Student: A phenylalanine on a target loop, surrounded by nanobody side chains, marks this site. The target is a 4Fe-4S dicluster domain-containing protein from Geobacter: MPKGVLTLPNEGERTAIGRARLIRDRCLVREGCSICIERCPEGALTLIFGRTIRVSKRRCTGCGGCRHACPAKPKAMSIEPLNGRP

The starting nanobody is: QVQLVESGGGLVQAGGSLKVSCAASGRTDDIIADAWFRQAPGKEREFVSGILVNGYTDYADSVKGRFTISRDNTKNTVSLQMDSLKPEDTAVYYCAAIDDTRNGYVTEENVNYWGQGTQVTVSS

Backbone model:
Amino acid sequence: MPKGVLTLPNEGERTAIGRARLIRDRCLVREGCSICIERCPEGALTLIFGRTIRVSKRRCTGCGGCRHACPAKPKAMSIEPLNGRP
Amino acid sequence: QVQLVESGGGLVQAGGSLKVSCAASGRTDDIIADAWFRQAPGKEREFVSGILVNGYTDYADSVKGRFTISRDNTKNTVSLQMDSLKPEDTAVYYCAAIDDTRNGYVTEENVNYWGQGTQVTVSS
């Protein structure tokens, strides 16, 4: 392999360490917020009709970027560990 | 390729009930959300109700408490039960489906699949 060639993992083969969950009562999406969409490196978040955000269980790795970026107080995104994994 | 066909529209008196249904054919295991929109004569098409693959439901304020969206995964059918109908509910009702190729933003303009529409007419 040439040095410096980046090989990306296949989508869907990543090992997830957690899962994002939207707490809809707290979410500001209906007020125009979409910050978490732009912060997800895996494209796991979809804003649908400006009304809700779908989290893809298949794509989400549990990295926490969406929670970190969330402006709601308390935060509208929770990161839940999978099966107690570290 | 997903194909959507609405049915169940018709004429009903105010205060009555009607159920419209949207049958999906083709490969449907990639659908992440379904929605109902409606368009009255001379008006812009508007969101009515939606259901995510995980079961979360949503409703426009104008129909909350009167309309109920549901999905039957064995028949690949999404239904909208419409109770306490009013003349302002008169419209063509369209079903929409969104597949998992969508990430980021879904708007009316980039919905993956639309049905042909079914007319609902509510007389006073």

How do they meet?

Tutor: All structures and binding effects here are computed, not measured. Numbering runs sequentially along each chain, without an antibody scheme. That phenylalanine is target F49, and binder A35, F37, F47, I98, V106 and V111 gather around it. The binder's CDR3 loop pairs with the neighbouring target strand, and several target arginines lie nearby.

Student: What do Y56R and D58R together do to binding?

Tutor: They greatly weaken predicted binding. In CDR2, binder Y56 rests against target R24 and T52, while D58 forms salt bridges with target R30 and R51. The mutant has no reliable pose, plausibly because arginines now face arginines.

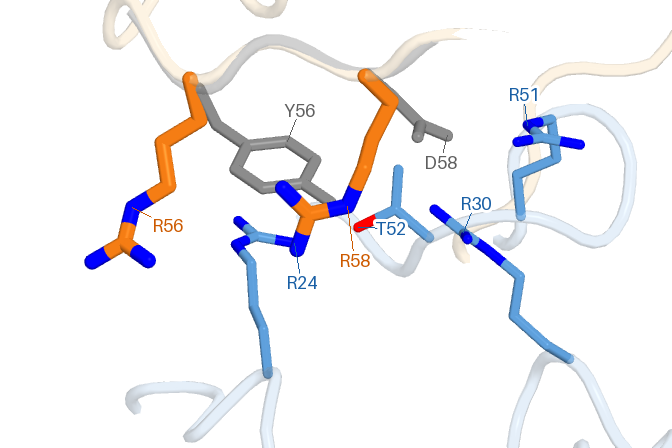
Y56R and D58R overlaid on the earlier pose, with old side chains gray, new ones orange, and target R24, R30, R51 and T52 blue. Throughout, dashed lines are the polar contacts of just the one model drawn; a bond that most other predictions lack is treated as absent in the text.

Student: Would V106L strengthen the grip?

Tutor: No, the modelled grip is far weaker. Binder V106 in CDR3 makes backbone hydrogen bonds with target L47 and F49 and leans on F49. With leucine, no convincing placement emerges, suggesting little room for a longer side chain.

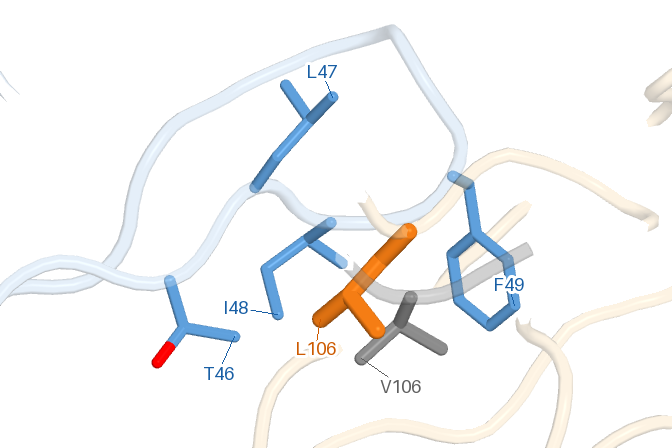
V106L with target T46, L47, I48 and F49.

Student: Does L52W with E108W tend to improve or spoil binding?

Tutor: The pair is predicted to spoil it badly. Binder L52 in CDR2 contacts target T52, and E108 in CDR3 only grazes target F49. The design cannot be placed with confidence; either tryptophan might crowd the interface.

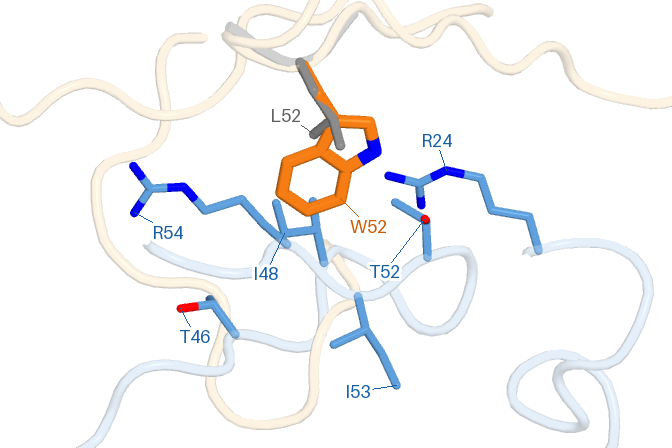
L52W overlaid on the earlier pose, near target I48, T52 and R54.

Student: Is the D58N design going to bind worse, or better?

Tutor: Far worse, by prediction, with no dependable pose. Asparagine keeps roughly aspartate's shape but drops the charge that pairs with target R30 and R51, so that charge appears important.

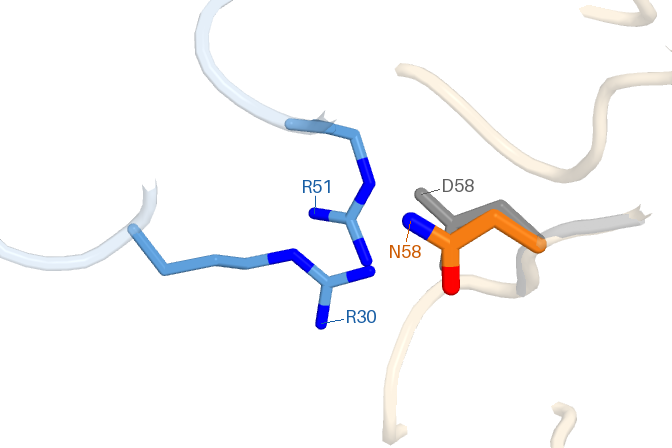
D58N overlaid on the earlier pose, with target R30 and R51.

Student: Could T107S boost binding?

Tutor: No, computed binding falls sharply, and the pose becomes uncertain. Binder T107 in CDR3 merely brushes target F49, so its contacts don't explain why losing a methyl group costs so much.

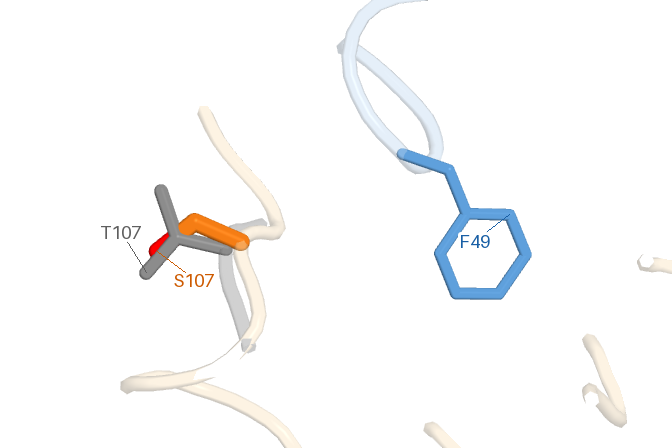
T107S with target F49.

Student: What does D29S do to binding?

Tutor: It strengthens predicted binding, and this design becomes the current lead. Neither residue at this CDR1 position steadily touches the target, so the effect is presumably indirect. Binder D100 gains a salt bridge with target R59, although binder R102 also approaches that like charge. Binder T101 replaces R102 in hydrogen bonding to target T46, and binder Y105 loses its bond to target S34.

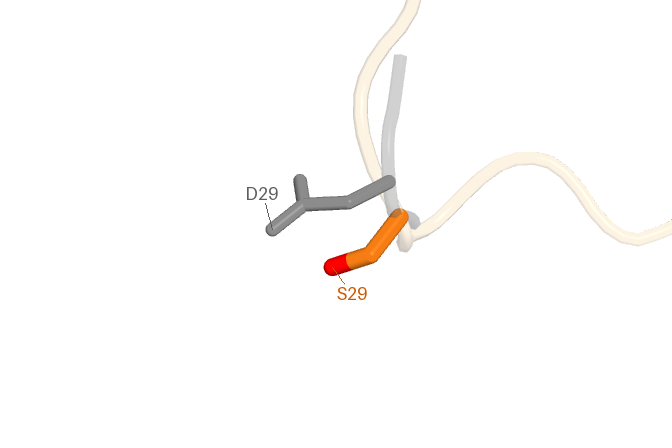
D29S, with no target residue close enough to draw.

Student: Would adding I98V tighten the current lead's grip?

Tutor: No, modelled binding stays roughly where it was, so I98 remains. Both side chains reach target F49 from CDR3, which may explain the tolerance. Binder Y105 gains a hydrogen bond to target E38, while T101 loses its bond to target T46.

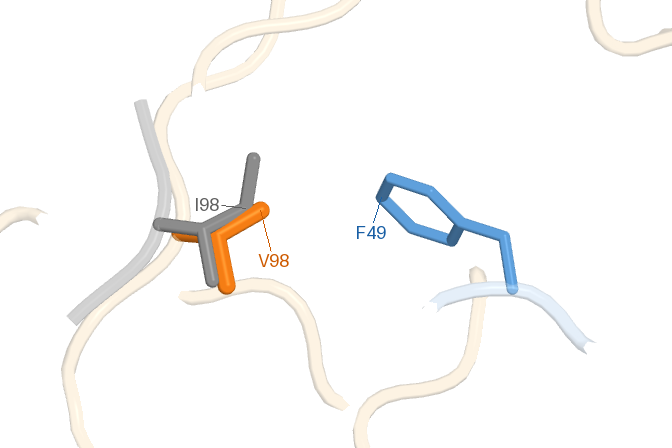
I98V with target F49.

Student: Do I32L and Y56G improve binding or spoil it?

Tutor: They are expected to spoil it severely, leaving no trustworthy pose. Binder I32 in CDR1 lies against target R54. Leucine changes its branching, and glycine removes the ring that meets target R24 and T52. Either could be responsible.

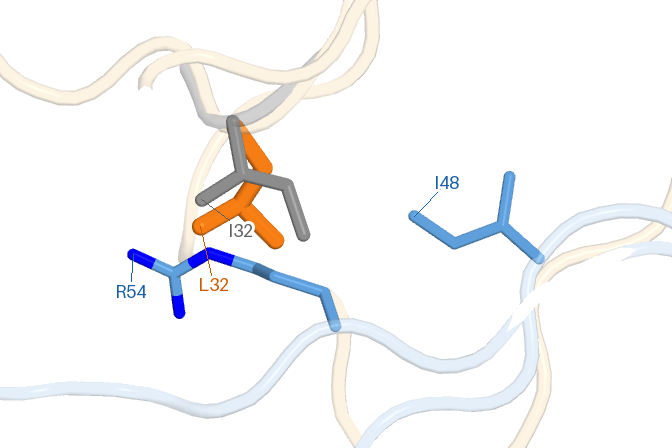
I32L with target I48 and R54.

Student: Will a design with I32T and Y59S bind worse, or better?

Tutor: Much worse in the predictions, with no settled placement. Threonine offers target R54 less nonpolar surface. Binder Y59 in CDR2 has a backbone hydrogen bond with target R51, and losing its ring might disturb that geometry. The two effects can't be separated.

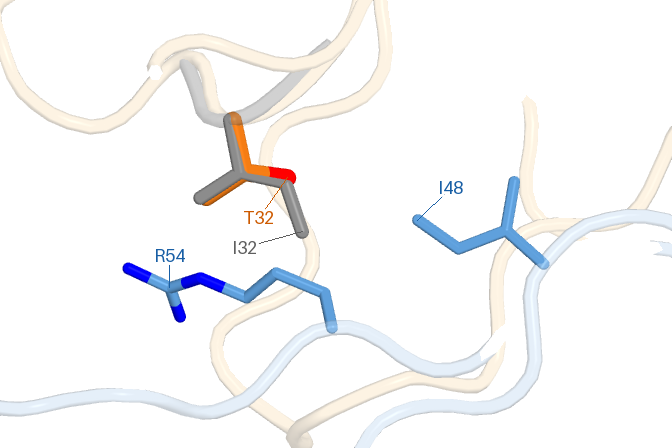
I32T overlaid on the earlier pose, with target I48 and R54.

Student: Could I32Y with D58N boost binding?

Tutor: No, predicted binding drops steeply, and no reliable pose remains. D58N alone already harms the starting design, probably through lost salt bridges, so this says little about tyrosine beside target R54.

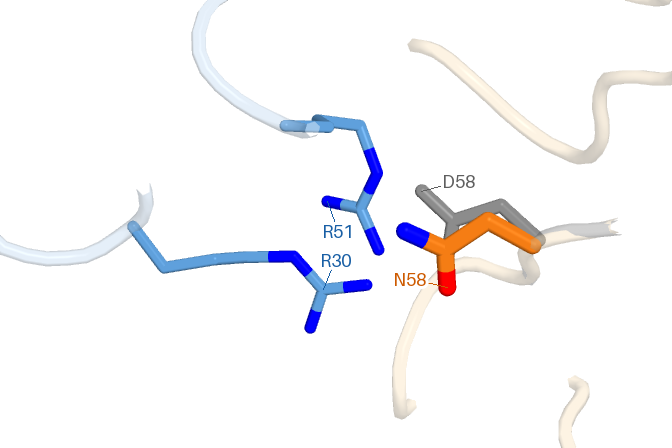
D58N from this pair overlaid on the earlier pose, with target R30 and R51.

Student: What does N103D do?

Tutor: It greatly weakens computed binding. Binder N103 in CDR3 nestles against target G43, their backbones hydrogen bonded. Aspartate leaves the placement unresolved, perhaps because this snug spot accommodates a charge poorly.

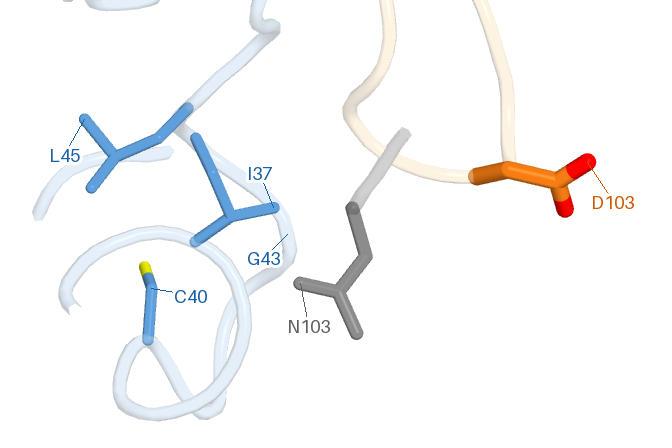
N103D overlaid on the earlier pose, with target I37, C40, G43 and L45.

Student: Would Y56I with V106T strengthen the grip?

Tutor: No, the predicted grip is far weaker, and the binder shifts. Its I56 only skims target R24, while T106 hardly reaches target L47, losing the backbone pairing and its contact with target F49. Binder I32 and I98 now meet target I48, apparently without compensating.

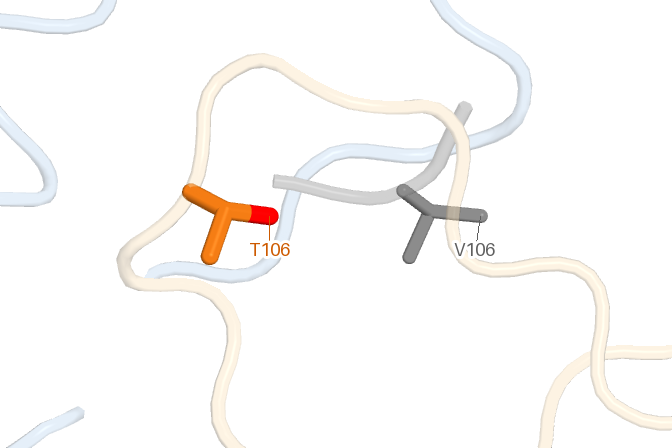
V106T with the old binder overlaid on the new pose, and no target residue close enough to draw.

Student: Does N103K tend to improve or spoil binding?

Tutor: It spoils modelled binding badly. Lysine gives up the hold on target G43 and finds no steady partner. Binder T101 and R102 also lose their contacts with target T46 and R59, respectively, suggesting a disturbed loop.

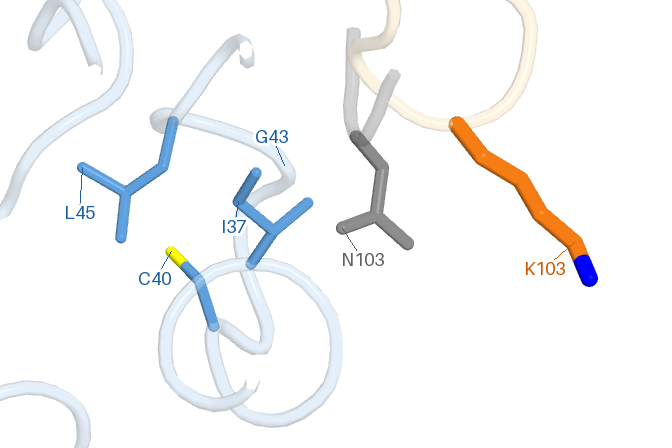
N103K with target I37, C40, G43 and L45.

Student: Is D58Y going to bind worse, or better?

Tutor: It is predicted to bind far worse. Tyrosine trades the salt bridges for packing against target I48, F49, R51 and T52 in a shifted pose. Binder D61 picks up target R51, but binder I32, F37 and Y56 lose their packing partners. Bulk seems a poor substitute for charge here.

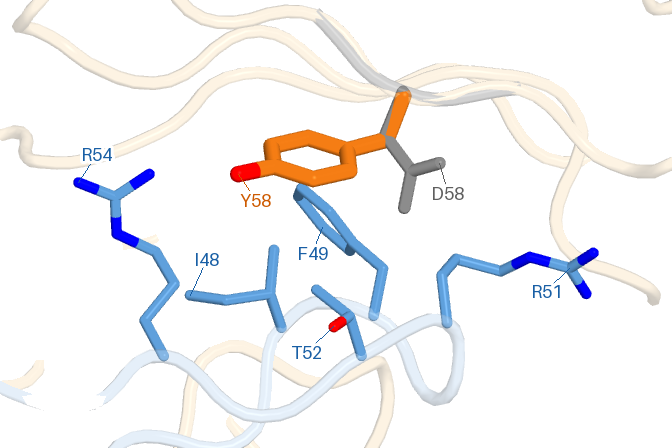
D58Y with the old binder overlaid on the new pose, near target I48, F49, R51 and T52.

Student: Could N103K and G104K together boost binding?

Tutor: Yes, computed binding improves, making this the current lead. Binder G104 pairs with the backbone of target L45 and L47. K104 keeps the L47 bond, lies along target I37 and forms a salt bridge with target E38, which suits lysine's nonpolar stem and charged tip. Binder K103 leaves target G43 for a backbone hydrogen bond with target T46, replacing T101's. Binder Y105 gains a hydrogen bond to target E38 but stops resting on S34. Since N103K alone is harmful, G104K appears to rescue it, though G104K alone is untested.

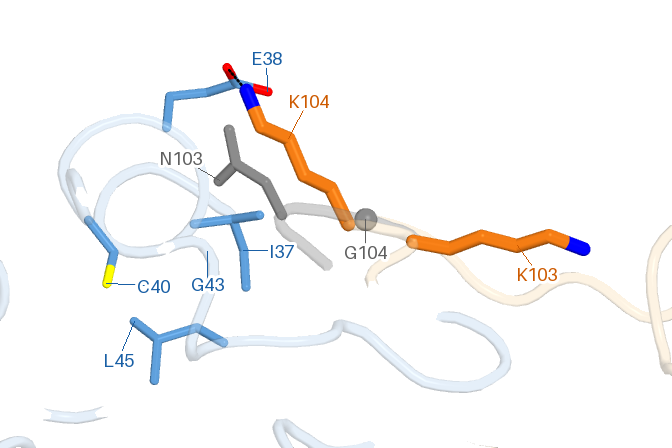
N103K and G104K with target I37, E38, G43 and L45.

Student: What does adding N54D do to binding?

Tutor: Nothing notable; predicted binding holds steady, and N54 stays. This CDR2 asparagine scarcely contacts target R24, whereas aspartate forms a salt bridge with it. The cost of shedding water may cancel the gain.

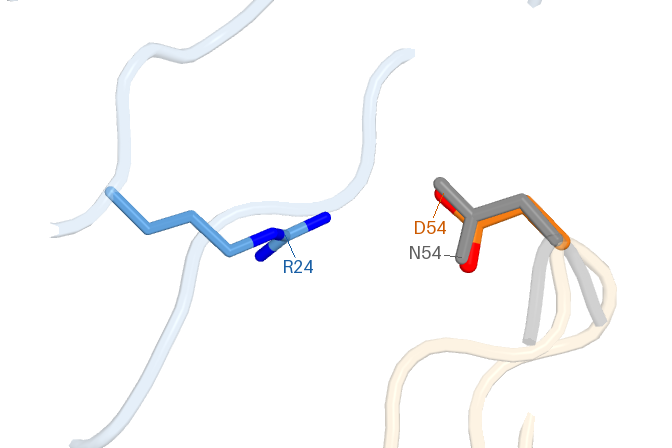
N54D with target R24.

Student: Which design comes out best overall?

Tutor: The one carrying D29S, N103K and G104K. Its predicted binding is far better than the starting design's, with moderate confidence in the interface. Its sequence is: QVQLVESGGGLVQAGGSLKVSCAASGRTSDIIADAWFRQAPGKEREFVSGILVNGYTDYADSVKGRFTISRDNTKNTVSLQMDSLKPEDTAVYYCAAIDDTRKKYVTEENVNYWGQGTQVTVSS

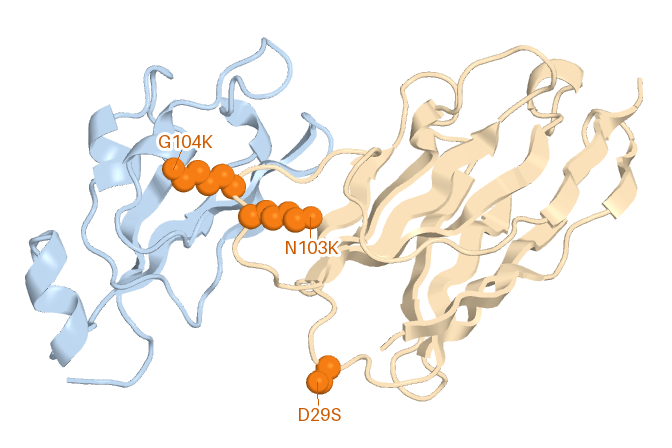
The final complex, with the target pale blue, the binder pale orange, and the D29S, N103K and G104K side chains as orange spheres.

Student: So what does this target want from a binder?

Tutor: The predictions favor a nonpolar cradle for target F49, built from binder A35, F37, F47, V106, V111 and isoleucine or valine at 98. They favor binder D58 facing target R30 and R51, and binder D100 facing target R54, R58 and R59. CDR3 does best paired with the target backbone, with K103 accompanied by K104, and with K104 and Y105 covering target I37 and E38.

They also favor keeping the packing of binder I32, L52 and Y56, though those only change in paired mutations. They argue against removing the binder's negative charge at 58, lengthening V106, trimming T107 or placing a charge at 103 on its own.